Reshaping a minibinder against a STAS/SEC14 domain-containing protein

The target was a STAS/SEC14 domain-containing protein from Polyangium, possibly a single domain of it: MPPDLSTPLHEADGFCRAGRHTYRCESAGIVFIRLGGDLFEDDVTAFFDAFAGLCDTSERGHVFWLVDLGRLGVITPGARTRAAKTPVRRENKGMVLFNGTFRQRMAVTLVDKATSLLQPQAPPLVSVSSEAEARAWIDKRRRELEARPLSA

The starting design was a minibinder of 72 residues: MTFEEFIKEMKEKYKNASSIEELFDVFYDVVIEGGIFIESEEEFEEAFELSLKIIEKMEKIAAEKRKRRRRR

Modelled complex:
Amino acid sequence: MPPDLSTPLHEADGFCRAGRHTYRCESAGIVFIRLGGDLFEDDVTAFFDAFAGLCDTSERGHVFWLVDLGRLGVITPGARTRAAKTPVRRENKGMVLFNGTFRQRMAVTLVDKATSLLQPQAPPLVSVSSEAEARAWIDKRRRELEARPLSA
Amino acid sequence: MTFEEFIKEMKEKYKNASSIEELFDVFYDVVIEGGIFIESEEEFEEAFELSLKIIEKMEKIAAEKRKRRRRR
């Protein structure tokens, strides 16, 4: 038996590539994105396709975005438009971002507030300082969602 | 386009906006698109102040809607 128990992956560490970024779909219902430069329309398309695919196969109906902002460059107009055109999936239960600059963290906070005023039922948008904190937030959110009555 | 031209346009849209949806569009333009025009701390502060005013106006509209729903 191989010591790592894994099969060879398309990427060396289980990540796929979208432009200068990498991402991974995790069986726990997470799309983990590591941003690595400027964000273009095709990158966003790849992320949303991955998210939709995970939503389509999700047994619990809870899928999260986990985003590392550490190397994010410019968000191009095409990327913004592509994101704006994509309907929010019902399975989307939140987006957690980490490693953001001061300005990025402020922007996330303001966007979350503005989004909640526009659509009070929108999934949360949260900025934290580390991957560990982001994953802890997702775990807590899952427990809260599982404690509530769900429609069949 | 310069920051001065951009921020003037955003302030005009802010003044003319009367719904949460319209205000959100202006807010998004200021916060997400406005960054490419910002070259100084002073410009950043001006854009930030406008974004807070936009949110404040959105909050006021939301609060008025809640008051109307509580009417007997």

The site centered on a target helix whose Met106, Ala107, Leu110, Val111, Ala114, Leu117 and Leu118 formed a hydrophobic strip. The target's positively charged Arg80, Arg103 and Lys113 bordered it, with Val74, Ile75 and Pro77 nearby. The binder met this surface with its second and third helices. All structures and outcomes here are predictions from a structural model, plausible but never checked by experiment.

The first variant made four replacements in the binder: tyrosine 28 to tryptophan, valine 31 to alanine, serine 40 to aspartate and phenylalanine 44 to tyrosine. It was predicted to bind better and became the current lead. The larger ring of Trp28 kept the contact with target Arg80 and also reached Val111. Tyr44 stayed against target Arg103 but left Met106, while positions 31 and 40 lost their respective contacts with target Ala107 and Arg103. Tryptophan's extra reach may have helped, but no replacement was tested alone.

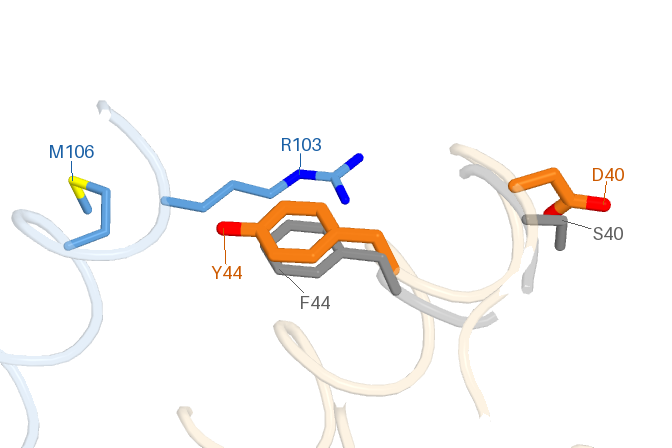
Phenylalanine 44 to tyrosine and serine 40 to aspartate near target Arg103 and Met106, with old side chains gray, new ones orange and target residues blue. In every panel, a dashed line is a polar contact in that particular model; the discussion ignores those that don't recur across predictions.

Changing aspartate 29 to alanine, in the second helix, was computed to be favorable, and it was carried forward. Asp29 had formed a salt bridge with target Arg80. Alanine made no lasting contact, but binder Asp25 took over the bridge and binder Ile32 gained contact with target Ile75. Removing a competing acid may have let the arginine settle into a better arrangement.

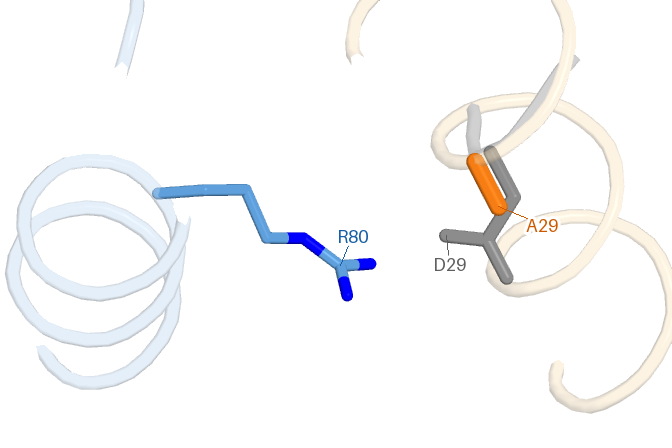
Aspartate 29 to alanine, with target Arg80.

The replacement of phenylalanine 37 with glutamate was inferior by the score and was dropped. Unlike the phenylalanine, the glutamate rested against target Val74, and binder Ile38 gained a backbone hydrogen bond to target Arg103. However, binder Asp25, Ile32 and Ile36 lost their respective contacts with target Arg80, Ile75 and Val74, apparently a poor trade.

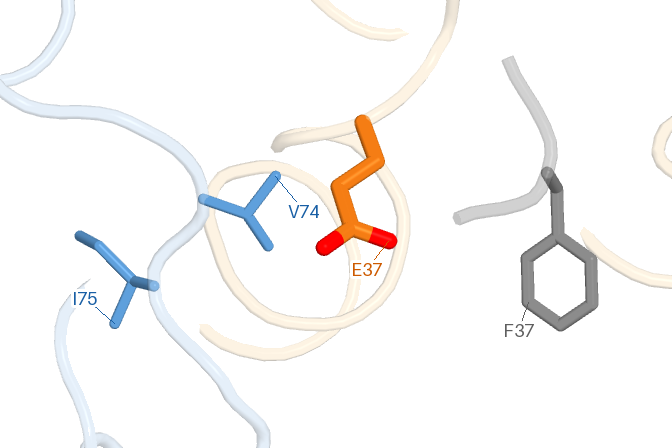
Phenylalanine 37 to glutamate near target Val74 and Ile75, with the old binder overlaid on the new pose.

With isoleucine 32 changed to phenylalanine, the modelled interface deteriorated, so isoleucine stayed. The ring kept the contacts with target Ile75 and Val111 and also met Arg80, with which the residue formed a backbone hydrogen bond. Binder Glu33 reached that arginine too, but the Asp25 bridge broke and binder Trp28 lost both Arg80 and Val111. The bulkier side chain seems to have displaced useful neighbors.

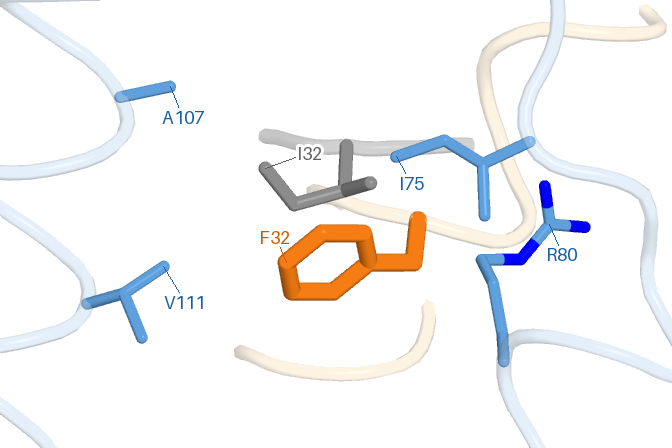
Isoleucine 32 to phenylalanine among target Ile75, Arg80, Ala107 and Val111.

Glycine 35 to alanine was predicted to be helpful and joined the current lead. Neither residue made a persistent contact with the target, and binder Ile36 loosened against target Val74, so the contacts did not explain the gain. Alanine favors a helix more than glycine does and may have steadied the second helix.

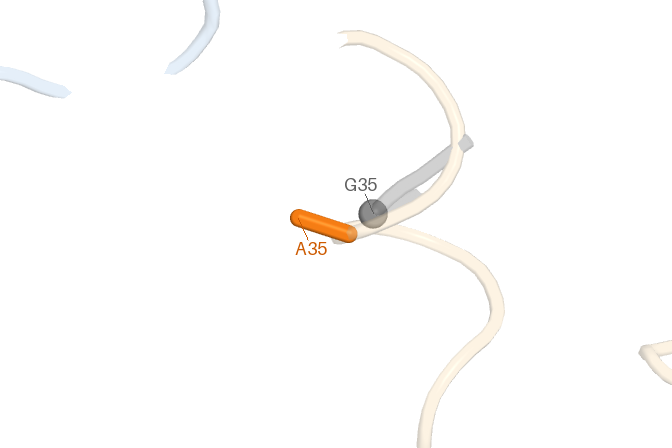
Glycine 35 to alanine, with no target residue close enough to show.

In the third helix, serine 51 to alanine was computed to be strongly unfavorable and was discarded. Both side chains only grazed target Leu110, and binder Glu33 even gained a salt bridge with target Arg80. These contacts left the loss unexplained, though the serine hydroxyl may have had a role within the binder.

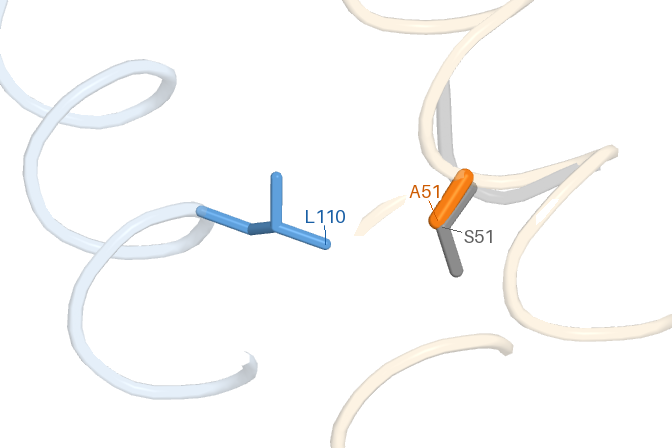
Serine 51 to alanine beside target Leu110.

The next variant combined isoleucine 20 to tyrosine, phenylalanine 27 to leucine, isoleucine 55 to tyrosine and methionine 58 to valine. It was far inferior by the score, and the model could not place it reliably. The original residues had together covered target Leu110, Val111, Ala114, Leu117 and Leu118. Reshaping so much of the hydrophobic face probably spoiled its fit, and none of the replacements was kept.

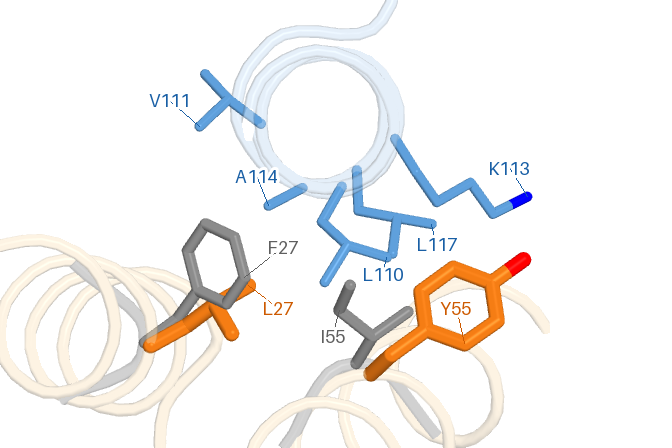
Isoleucine 55 to tyrosine and phenylalanine 27 to leucine, overlaid on the earlier pose near target Leu110, Val111, Lys113 and Ala114.

Isoleucine 36 to leucine gave a variant predicted to bind much worse, which was set aside. Ile36 had brushed target Val74, whereas leucine leaned on Pro77. Binder Leu52 gained contact with target Leu110, but the Asp25 bridge disappeared and binder Ile32 left target Val111. Merely moving a side chain's branch point appears to have shifted the wider interface.

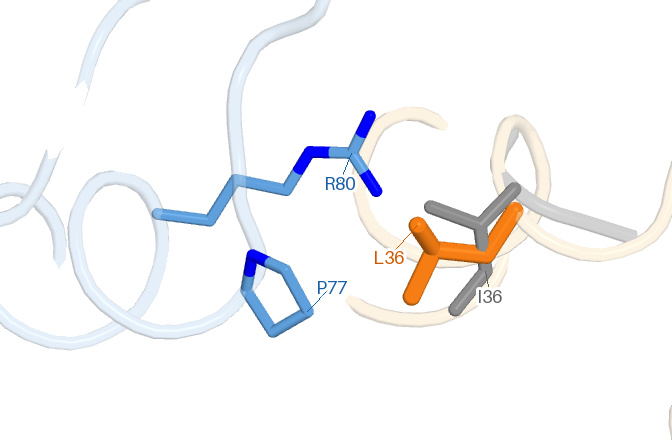
Isoleucine 36 to leucine near target Pro77 and Arg80, with the old binder overlaid on the new pose.

Glutamate 9 to lysine, aspartate 25 to asparagine, phenylalanine 27 to leucine and isoleucine 36 to leucine were tried together. The set was predicted to be very harmful, gave no dependable binding arrangement and was rejected. Glu9 had lain outside the interface, but the other replacements removed the charge facing target Arg80, took an aromatic ring off the hydrophobic strip and repeated a change already unfavorable alone. Their shares of the loss could not be separated.

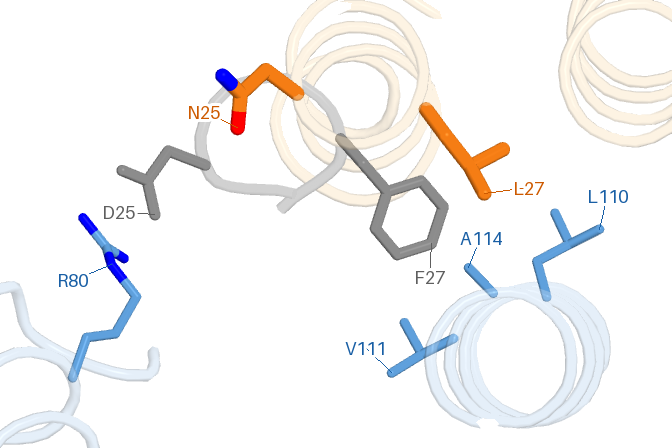
Phenylalanine 27 to leucine and aspartate 25 to asparagine, with target Arg80, Leu110, Val111 and Ala114.

Isoleucine 38 to valine, in a binder loop, was predicted to be harmless but offered no gain, so the current lead stood. Either residue only skimmed target Arg103, which may be why losing a carbon mattered little.

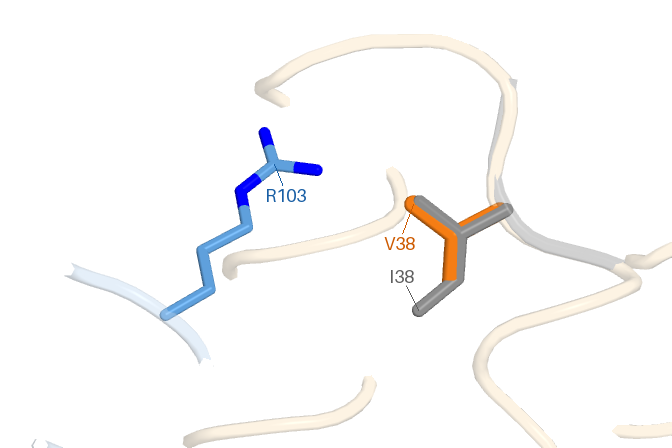
Isoleucine 38 to valine beside target Arg103.

When serine 51 became asparagine, the modelled interface deteriorated sharply, and serine was retained. Contact with target Leu110 remained faint. Binder Trp28 reached target Ala84, but the Asp25 bridge was lost, as was the contact of binder Ile32 with target Val111. Since alanine had also fared badly, this position may need both serine's small size and its hydroxyl.

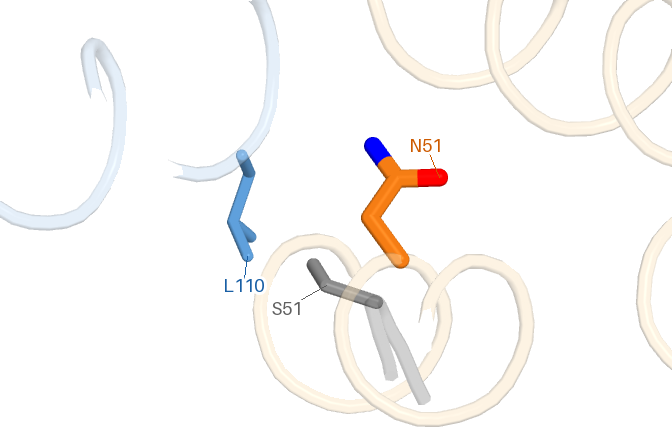
Serine 51 to asparagine beside target Leu110.

Phenylalanine 24 to arginine was computed to be highly unfavorable and was not adopted. The ring had lain against target Ala114 and Leu118, and with arginine the binder's placement became uncertain. A charged group is costly to bury against such nonpolar residues, which likely accounted for the result.

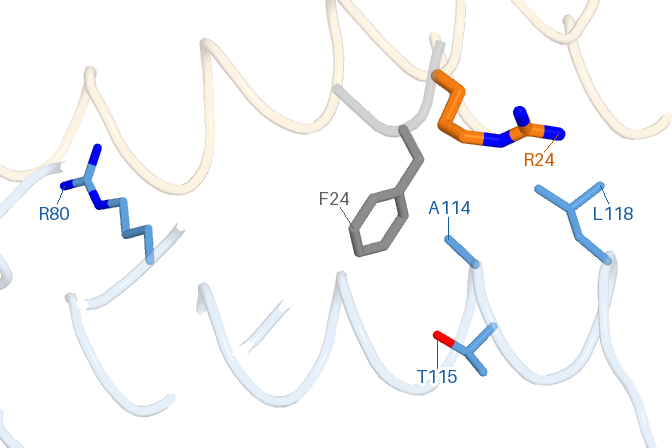
Phenylalanine 24 to arginine, with target Arg80, Ala114, Thr115 and Leu118.

Another variant joined phenylalanine 27 to methionine, aspartate 40 to asparagine, leucine 52 to isoleucine and methionine 58 to glutamine. It was predicted to bind far worse, could not be positioned with confidence and was dropped. Asp40 and Leu52 had made only marginal contacts, whereas Phe27 had covered target Leu110, Val111 and Ala114, and Met58 had met Ala114 and Leu117. Losing the ring and putting a polar amide by the strip were plausible causes, though neither was isolated.

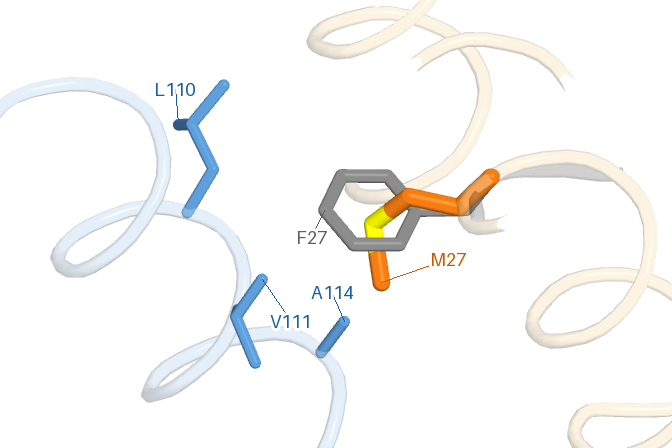
Phenylalanine 27 to methionine, overlaid on the earlier pose near target Leu110, Val111 and Ala114.

Phenylalanine 48 to isoleucine came out about level by the score, leaving the current lead in place. The ring had pressed against target Met106 and Leu110, while isoleucine scarcely reached them. Close contact at this spot on the third helix was apparently dispensable.

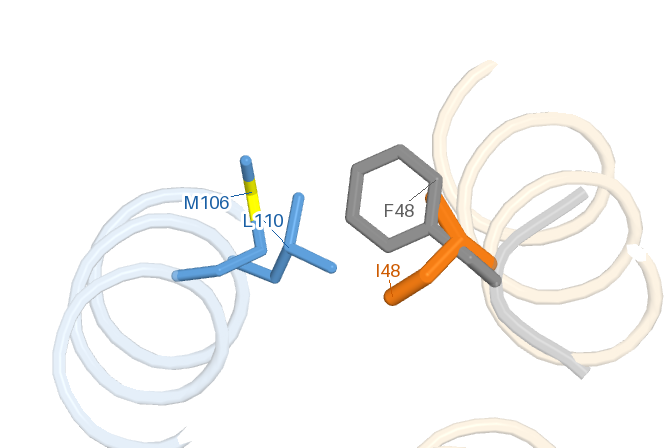
Phenylalanine 48 to isoleucine, with target Met106 and Leu110.

Serine 18 to threonine was computed to be about neutral and was not carried forward. This loop position had no stable contact with the target before or after, and the replacement preserved a small hydroxyl side chain.

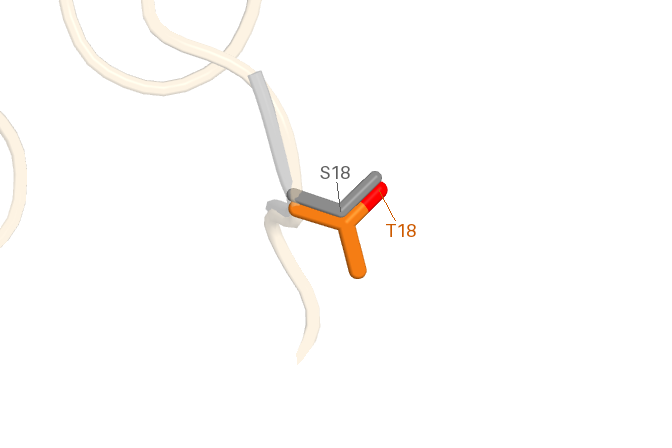
Serine 18 to threonine, with no target residue near enough to draw.

Phenylalanine 24 to arginine was then combined with aspartate 25 to leucine, tyrosine 44 to arginine and glutamate 59 to histidine. The variant was greatly inferior by the score and was discarded, its position on the target unresolved. It removed the acids paired with target Arg80 and Lys113 and put a positive charge where tyrosine had met target Arg103. Any of these could have hurt, although binder Arg24 had already caused a large loss alone.

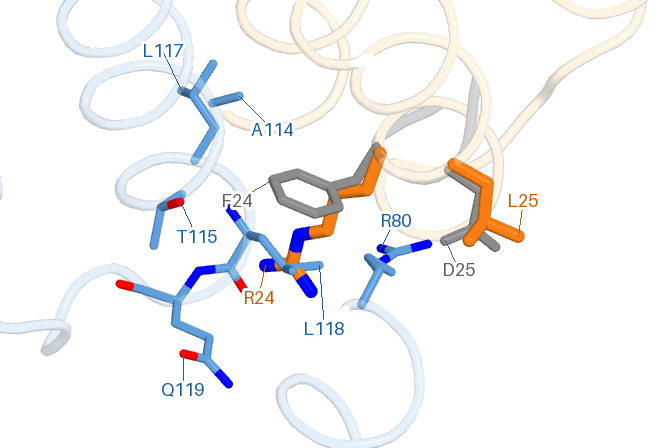
Phenylalanine 24 to arginine and aspartate 25 to leucine, overlaid on the earlier pose near target Arg80, Ala114, Thr115 and Leu118.

Isoleucine 32 to methionine was predicted to be very harmful, and isoleucine was kept. Methionine gave up the contacts with target Ile75 and Val111 for a backbone hydrogen bond to Arg80. Binder Leu52 gained target Leu110, but the Asp25 bridge broke. Together with the phenylalanine result, this suggested that position 32 needed a compact, branched shape as well as hydrophobicity.

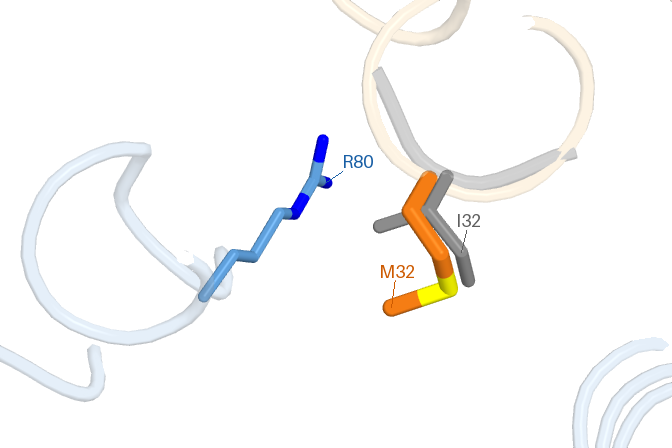
Isoleucine 32 to methionine near target Arg80, with the old binder overlaid on the new pose.

Changing glutamate 59 to arginine made the modelled interface deteriorate severely, so the current lead was unchanged. Glu59 had lain against target Lys113 and Leu117 and formed a salt bridge with the lysine. The variant had no trustworthy placement, probably because reversing the charge turned attraction into repulsion.

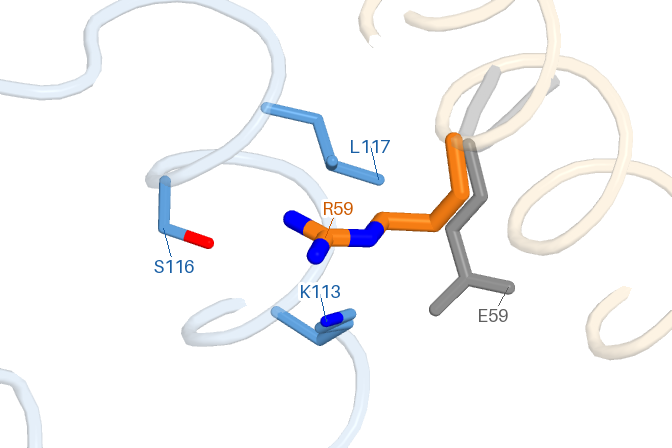
Glutamate 59 to arginine, overlaid on the earlier pose near target Lys113, Ser116 and Leu117.

With glutamate 41 changed to aspartate, the design was predicted to bind about equally well, and glutamate stayed. Both acids formed a salt bridge with target Arg103, suggesting that this pairing could accommodate a shorter side chain.

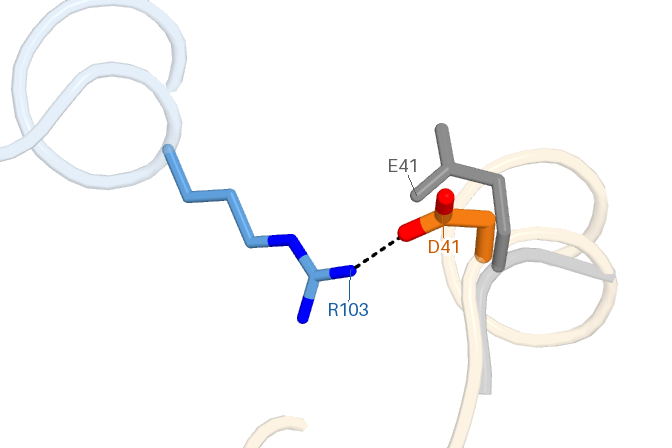
Glutamate 41 to aspartate beside target Arg103.

The best design overall carried Trp28, Ala29, Ala31, Ala35, Asp40 and Tyr44. It was far superior to the start by the score, and its interface was modelled with confidence. Its sequence was: MTFEEFIKEMKEKYKNASSIEELFDVFWAVAIEGAIFIEDEEEYEEAFELSLKIIEKMEKIAAEKRKRRRRR

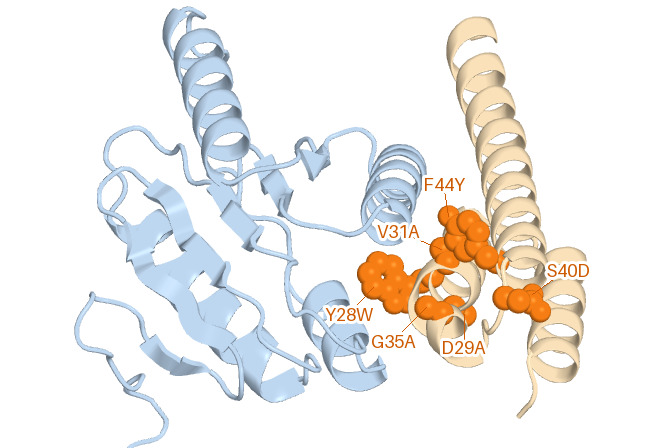
The whole final complex, with the target pale blue, the binder pale orange and side chains that differ from the start as orange spheres.

The predictions favor a binder that covers the target's hydrophobic strip with well-fitted nonpolar side chains. The clearest cases were Phe24, against target Ala114 and Leu118, and Ile32, against target Ile75 and Val111. Binder Ile20, Phe27, Trp28, Ile55 and Met58 extended that surface and Tyr44 met target Arg103, although these positions were changed only in groups. Around the strip, the predictions favor acids facing the target's positive charges: Asp25 for Arg80, Glu59 for Lys113, and either acid at position 41 for Arg103.

Away from the main contacts, they favor alanine at binder positions 29 and 35 and keeping Ile36, Phe37 and Ser51, while positions 18, 38 and 48 tolerated the replacements tried. They argue against positive charge at 24 or 59, a bulkier or more flexible side chain at 32, and new contacts gained at the expense of the bridge between binder Asp25 and target Arg80.